The target is a DUF4406 domain-containing protein from Gammaproteobacteria, possibly a single domain of a larger protein.

Target sequence: MARISRHKKVYIAGPMSGMVGENRREFHLAADVQRELGHVVLNPATLPAGLSEPEYMSICMPMLMCCDMIYLLDGWEDSNGAKAEYALAKKLGLLIVYQEGTDHEIALIGLGGRL

The site is mostly helical, and the starting design was a minibinder of 94 residues.

Starting sequence: MKKLEKVLEKAKKRIDELDEYQKKLFEEGGFFDEDIKEVLESFKNYYLEFVEKQIKKEDYDPESIAKDSDEFFEAMMSVYKRIMEIEKRRRKRQ

Computed backbone of the complex, before any changes:
Amino acid sequence: MARISRHKKVYIAGPMSGMVGENRREFHLAADVQRELGHVVLNPATLPAGLSEPEYMSICMPMLMCCDMIYLLDGWEDSNGAKAEYALAKKLGLLIVYQEGTDHEIALIGLGGRL
Amino acid sequence: MKKLEKVLEKAKKRIDELDEYQKKLFEEGGFFDEDIKEVLESFKNYYLEFVEKQIKKEDYDPESIAKDSDEFFEAMMSVYKRIMEIEKRRRKRQ
Repeated sequence: MARISRHKKVYIAGPMSGMVGENRREFHLAADVQRELGHVVLNPATLPAGLSEPEYMSICMPMLMCCDMIYLLDGWEDSNGAKAEYALAKKLGLLIVYQEGTDHEIALIGLGGRL
Repeated sequence: MKKLEKVLEKAKKRIDELDEYQKKLFEEGGFFDEDIKEVLESFKNYYLEFVEKQIKKEDYDPESIAKDSDEFFEAMMSVYKRIMEIEKRRRKRQ
């Protein structure tokens, strides 16, 4: 297959509320990594803080629907919003990528639920 | 207290509305699979969580809770309808 597509449009998904430091740094770090890989990134953490949750949904779900790939931050399983985005991504056939580069370190320094 | 119960009852009626929408789509074309089921359940859970969070706010006002919950539901329903329209087109092979 002679595919020449270099970049994906990547949506960053994960928990935001209820996390230490609002977890925005994790979204931005993941976005930076994806951009270094040559991808176009749609990052919900770039939206201003004054938006209501319905406004977030009205903006972010269409953002996800424009993407080719969803990048799931650790802890996404504990967020109903992220789980809804995951289910939507699966239905739409997006490439699903998990944040796995830190799994060993997370398990080492914290309580890794995988074991 | 009674106004909060009515908010919860209204939220459940909104969930019923979503379920009826999906049921009609199934009756029309029979499309309901595990991926659609997961989307449906995830959207319901997310909506109900939102409503619960509004109710738990220290500065809560039943009218504001109802308004915000309706806005959330409408946004969710709009997305859900778009997903089902995409699925409908895939099944028709157009």

On the target, P54, M57 and M61 form a nonpolar stretch beside E53. A second stretch runs from N80 through A84, A87 and L88 to the lysines K90 and K91. The binder lay across both with its second and third helices. All structures and binding effects described here come from calculation rather than experiment. Each round mutated the best design so far, the incumbent, and was judged against it.

In round 1, E49M+E87K was predicted to bind far more weakly. The binder's E49 had hydrogen-bonded to target N80, and its E87 had formed a salt bridge with target K91. Methionine is a poor hydrogen-bond partner, and lysine would set one positive charge against another. Either could have hurt, but the variant had no reliable modelled pose to inspect.

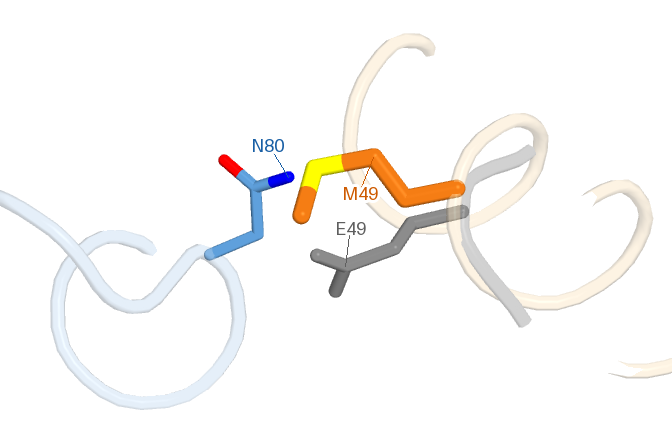
E49M near target N80, overlaid on the earlier pose, with the old side chain gray, the new one orange and target residues blue. Dashes in these pictures mark polar contacts in a single prediction; the discussion ignores those that don't recur across predictions.

Round 2 tried E38V, and predicted affinity fell. On the binder's second helix, E38 had rested against target A87 and paired with the charge of target K90. The short, neutral valine only grazed A87, so the missing salt bridge and packing probably explained the drop.

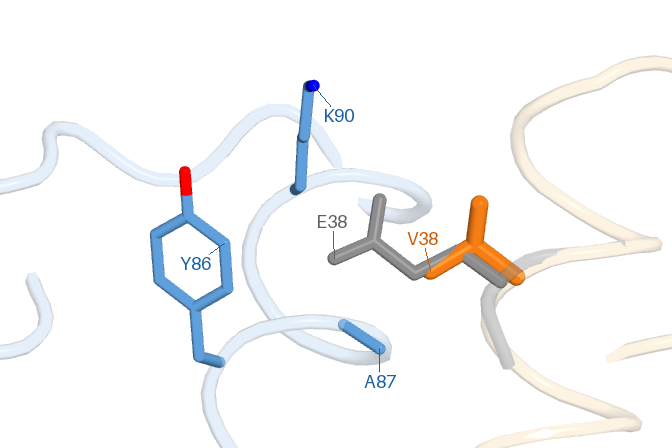
E38V with target Y86, A87 and K90.

The calculation strongly disfavored E71V+F72N in round 3. Both positions lie on the binder's third helix, where E71 had touched target P54 and F72 had covered target E53, P54 and M57. No dependable pose emerged. A small polar asparagine seems ill suited to that largely greasy patch, although the valine may have shared the blame.

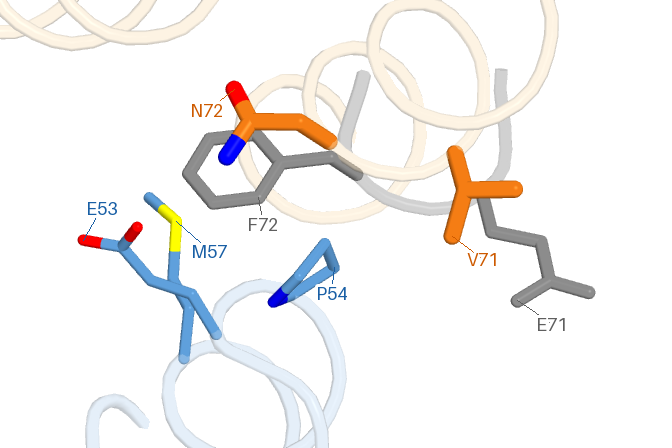
F72N and E71V with target E53, P54 and M57.

With E38Q+E49L, round 4 gave a design expected to be a much weaker binder. Glutamine removed the charge that had paired with target K90, while leucine removed the polar group that had bonded to target N80. The model could not place this variant with confidence, and the two losses could not be separated.

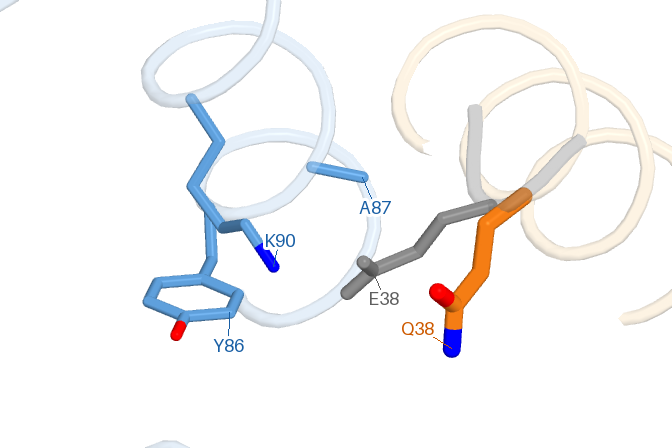
E38Q overlaid on the earlier pose, with target Y86, A87 and K90.

Predicted binding was sharply reduced by D33W+E87Q in round 5. The binder's D33, in a loop, and E87, on the third helix, had each formed a salt bridge with target K91. Neutralizing both presumably left that lysine poorly compensated, and tryptophan added bulk as well. The binding pose became uncertain.

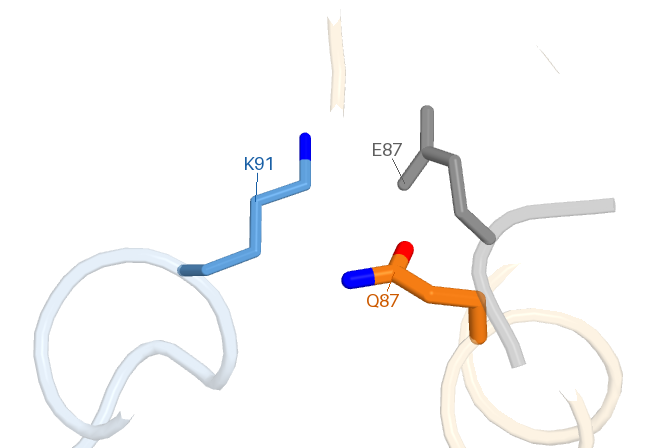
E87Q with target K91.

Round 6 made E87A alone, and predicted affinity fell steeply. Alanine offered neither the charge nor the reach with which the binder's glutamate had held target K91, and no convincing pose was found. This single mutation showed that losing E87 could have been enough to account for rounds 1 and 5.

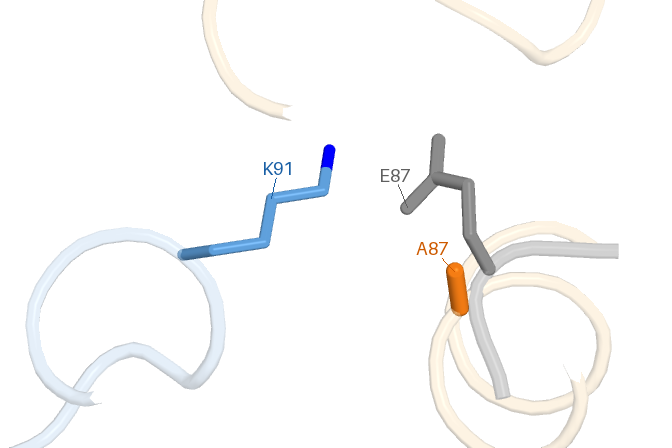
E87A with target K91.

A75W, in round 7, was predicted to bind much more weakly. The alanine on the binder's third helix had only brushed target P54, M57 and S58. Such light contact can look like room to fill, but tryptophan was probably too large for the gap. Without a trustworthy pose, that crowding remained an inference.

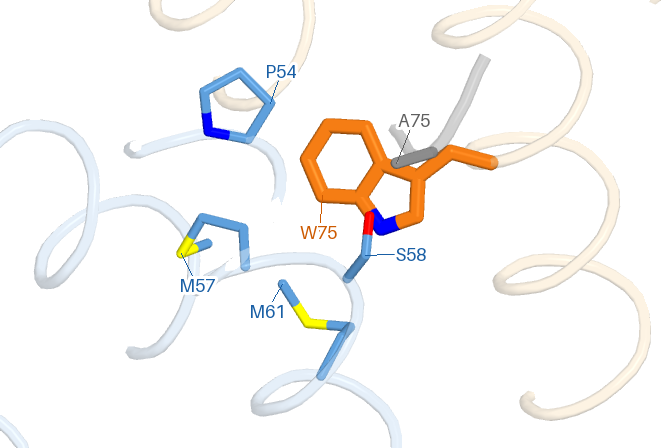
A75W with target P54, M57, S58 and M61.

In round 8, I83D+I86V was heavily disfavored by the calculation. The binder's I83 had packed against target L88, while its I86 lay just within reach of target M65 and L92. The variant did not settle into a clear pose. Burying a charge against leucine is usually costly, though shortening I86 might also have mattered.

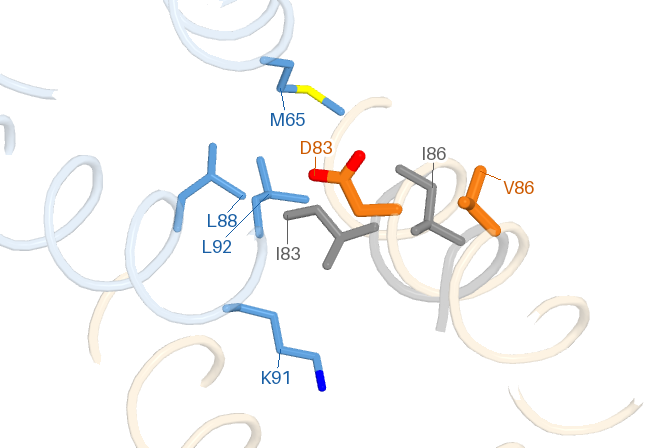
I83D and I86V overlaid on the earlier pose, with target M65, L88, K91 and L92.

Round 9 introduced D35Y, which was expected to be a weaker binder. The aspartate on the binder's second helix had lain against target K91, and tyrosine lay against both K90 and K91. Broader contact was therefore no guarantee of a gain. An acid beside these lysines may help through general electrostatic attraction, even without a salt bridge.

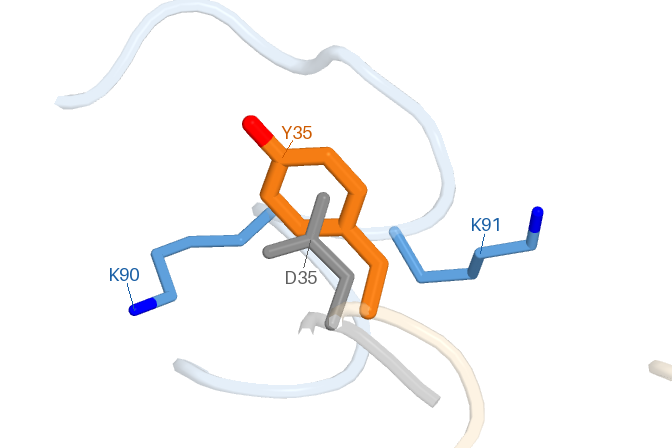
D35Y with target K90 and K91.

Predicted binding was essentially unchanged by R90N in round 10. The arginine, near the end of the binder's third helix, had made only glancing contact with target K91 and L92, and asparagine made none that persisted. It apparently contributed little in this design, and the starting sequence remained the incumbent.

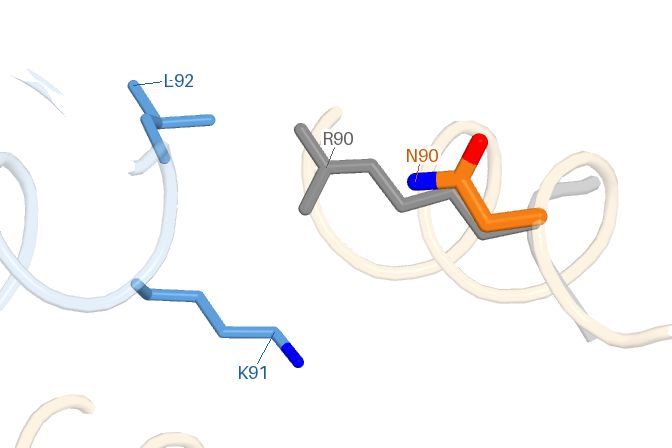
R90N with target K91 and L92.

For D35F+I86V in round 11, predicted affinity dropped a long way. An aromatic ring again replaced the acid beside target K91, and valine trimmed the side chain near target M65 and L92. The pose was unresolved. The result was consistent with round 9, but I86V was never tested alone, so its share was unknown.

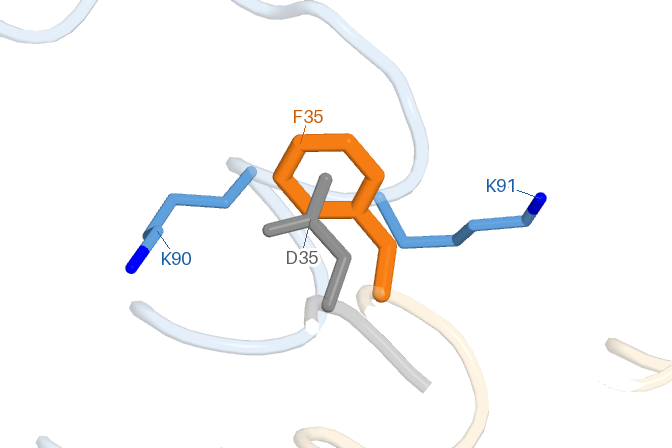
D35F with target K90 and K91.

Round 12 combined F31L+E49D, and the design was predicted to bind more tightly. Binder position 31, in a loop, had no lasting contact with the target before or after. At position 49, aspartate kept the charge and still packed against target N80, but lost the hydrogen bond. These contacts did not explain the gain, and neither mutation could be credited alone. Both were carried into the new incumbent.

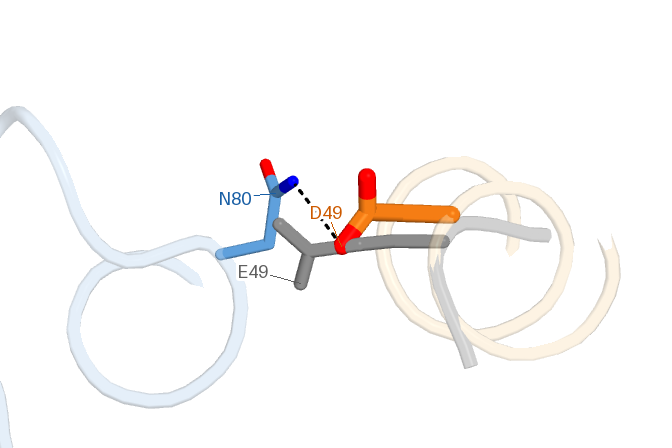
E49D with target N80.

I83T improved predicted binding in round 13. Threonine still packed against target L88, and the binder's I86 now packed against target L92. The smaller side chain may have let this end of the helix sit closer. Unlike the aspartate of round 8, threonine is uncharged and keeps isoleucine's branched shape and a methyl group. The incumbent now carried F31L+E49D+I83T.

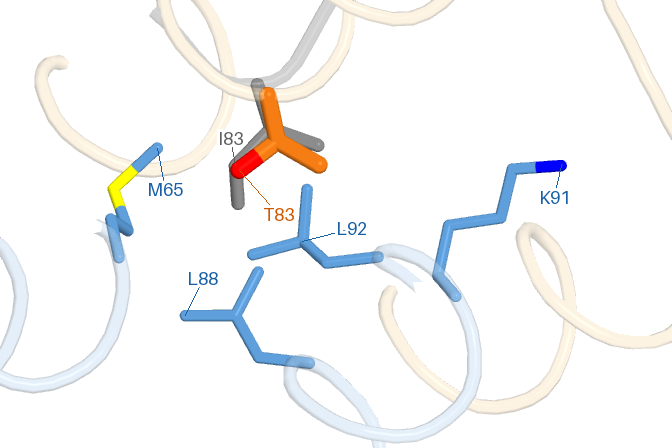
I83T with target M65, L88, K91 and L92.

In round 14, K6R+M76L left predicted affinity about level. Position 6, on the binder's first helix, stayed out of steady contact with the target. Leucine at position 76 packed against target M57 as methionine had, and the binder's F43 regained a contact with target M61 seen in the starting design. One flexible or branched hydrophobic side chain seemed to serve about as well as the other, and neither mutation was kept.

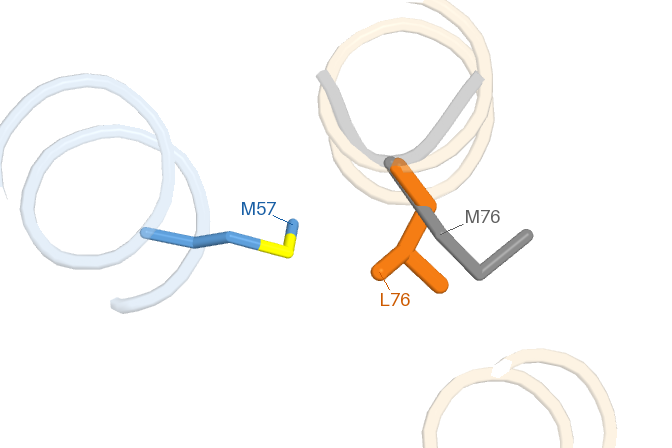
M76L with target M57.

Round 15 tested E87L, which was predicted to bind more weakly. Leucine still lay along target K91 but could not form the salt bridge. The binder's V39 also lost its packing on K91, and its I86 lost that on target L92. An unfavorable approach of binder R91 to target K91 disappeared, evidently without making up the difference. Together with E87A, this suggested that the charge at position 87 mattered beyond its packing.

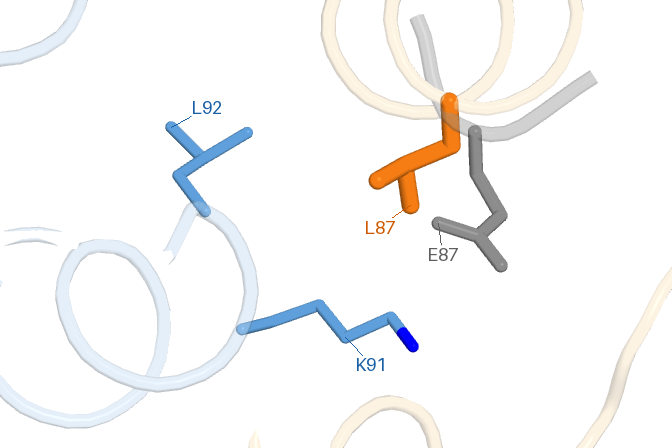
E87L with target K91 and L92.

V39W+R90Q, in round 16, was expected to be a far weaker binder. Valine on the binder's second helix had fitted against target A87 and K91. Tryptophan instead packed against target A84, A87 and L88 and hydrogen-bonded to the backbone of A84. Meanwhile, binder E38 lost its packing on target A87, and binder E87 lost its packing on target K91, as though the ring had pushed the surfaces apart.

Glutamine also gave up the packing and backbone hydrogen bond that binder R90 was by then making with target L92. Because R90 had lacked that bond in round 10, the earlier neutral result could not clear R90Q of blame.

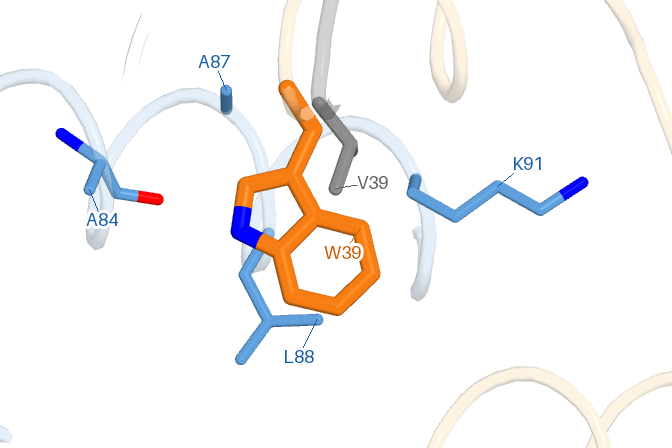
V39W with target A84, A87, L88 and K91.

Predicted binding was greatly reduced in round 17 by D35N+Y46R. In the incumbent, Y46 on the binder's second helix hydrogen-bonded to target E53 and packed against E53, M57, N80, G81 and A84, linking the two stretches of the site. Arginine would be a poor substitute for that ring, and asparagine removed the acid beside target K91. With no credible pose, either remained a possible cause.

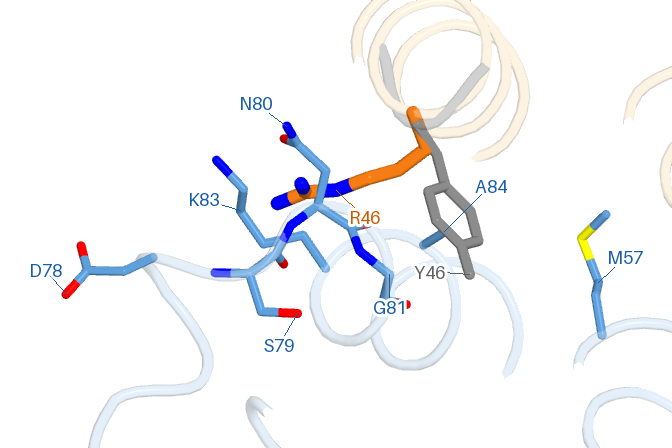
Y46R overlaid on the earlier pose, with target M57, N80, G81 and A84 among the residues drawn.

Round 18 paired E38D+F72M, and the calculation neither favored nor disfavored it. Aspartate kept the salt bridge to target K90 while losing the packing on target A87. Methionine covered target E53, P54 and M57 as phenylalanine had, and the binder's A75 came to pack against M57. Preserving an acid and a sizeable hydrophobic group seemed sufficient, though opposing effects could have cancelled. The incumbent stood.

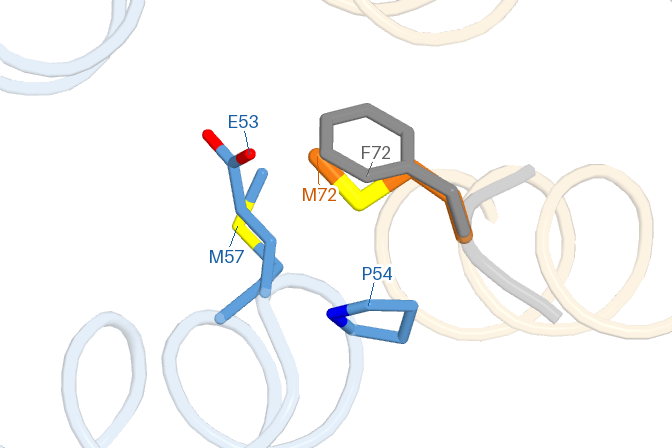
F72M with target E53, P54 and M57.

The best design overall was the one from round 13, carrying F31L+E49D+I83T. It was predicted to bind far more tightly than the starting design, with a confidently modelled interface.

Final sequence: MKKLEKVLEKAKKRIDELDEYQKKLFEEGGLFDEDIKEVLESFKNYYLDFVEKQIKKEDYDPESIAKDSDEFFEAMMSVYKRTMEIEKRRRKRQ

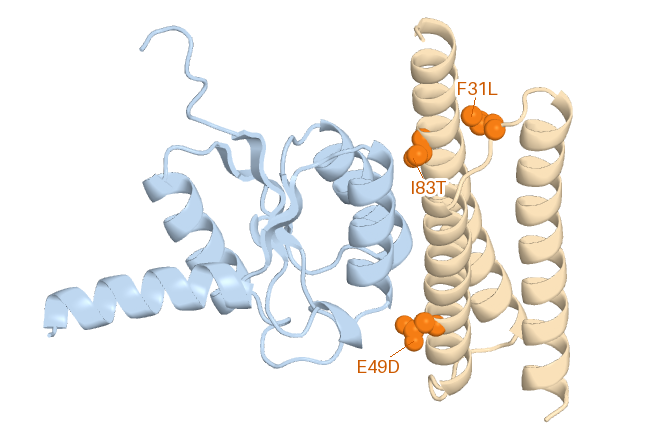
The whole final complex, with the target pale blue, the binder pale orange and the side chains that differ from the start as orange spheres.

Taken together, the predictions favored acids facing the target's lysines. The clearest case was binder E87 against target K91, with D33 and D35 nearby. Binder position 38 appeared to need an acid for target K90, and either glutamate or aspartate served. Beside target N80, the favored design had aspartate at binder position 49, although its benefit was never separated from that of F31L.

For the rest of the site, the predictions favored closely fitted, mostly nonpolar side chains. These included binder Y46 across the middle, phenylalanine or methionine at position 72 over target P54 and M57, and methionine or leucine at position 76. Small residues suited the tight spots, with valine at binder position 39, alanine at 75 and threonine at 83 against target L88. The changes to avoid were removing the acids near the lysines and putting tryptophan at position 75. On the less certain evidence of paired mutations, they also included tryptophan at 39, a charge at 46 or 83, and a small polar residue at 72.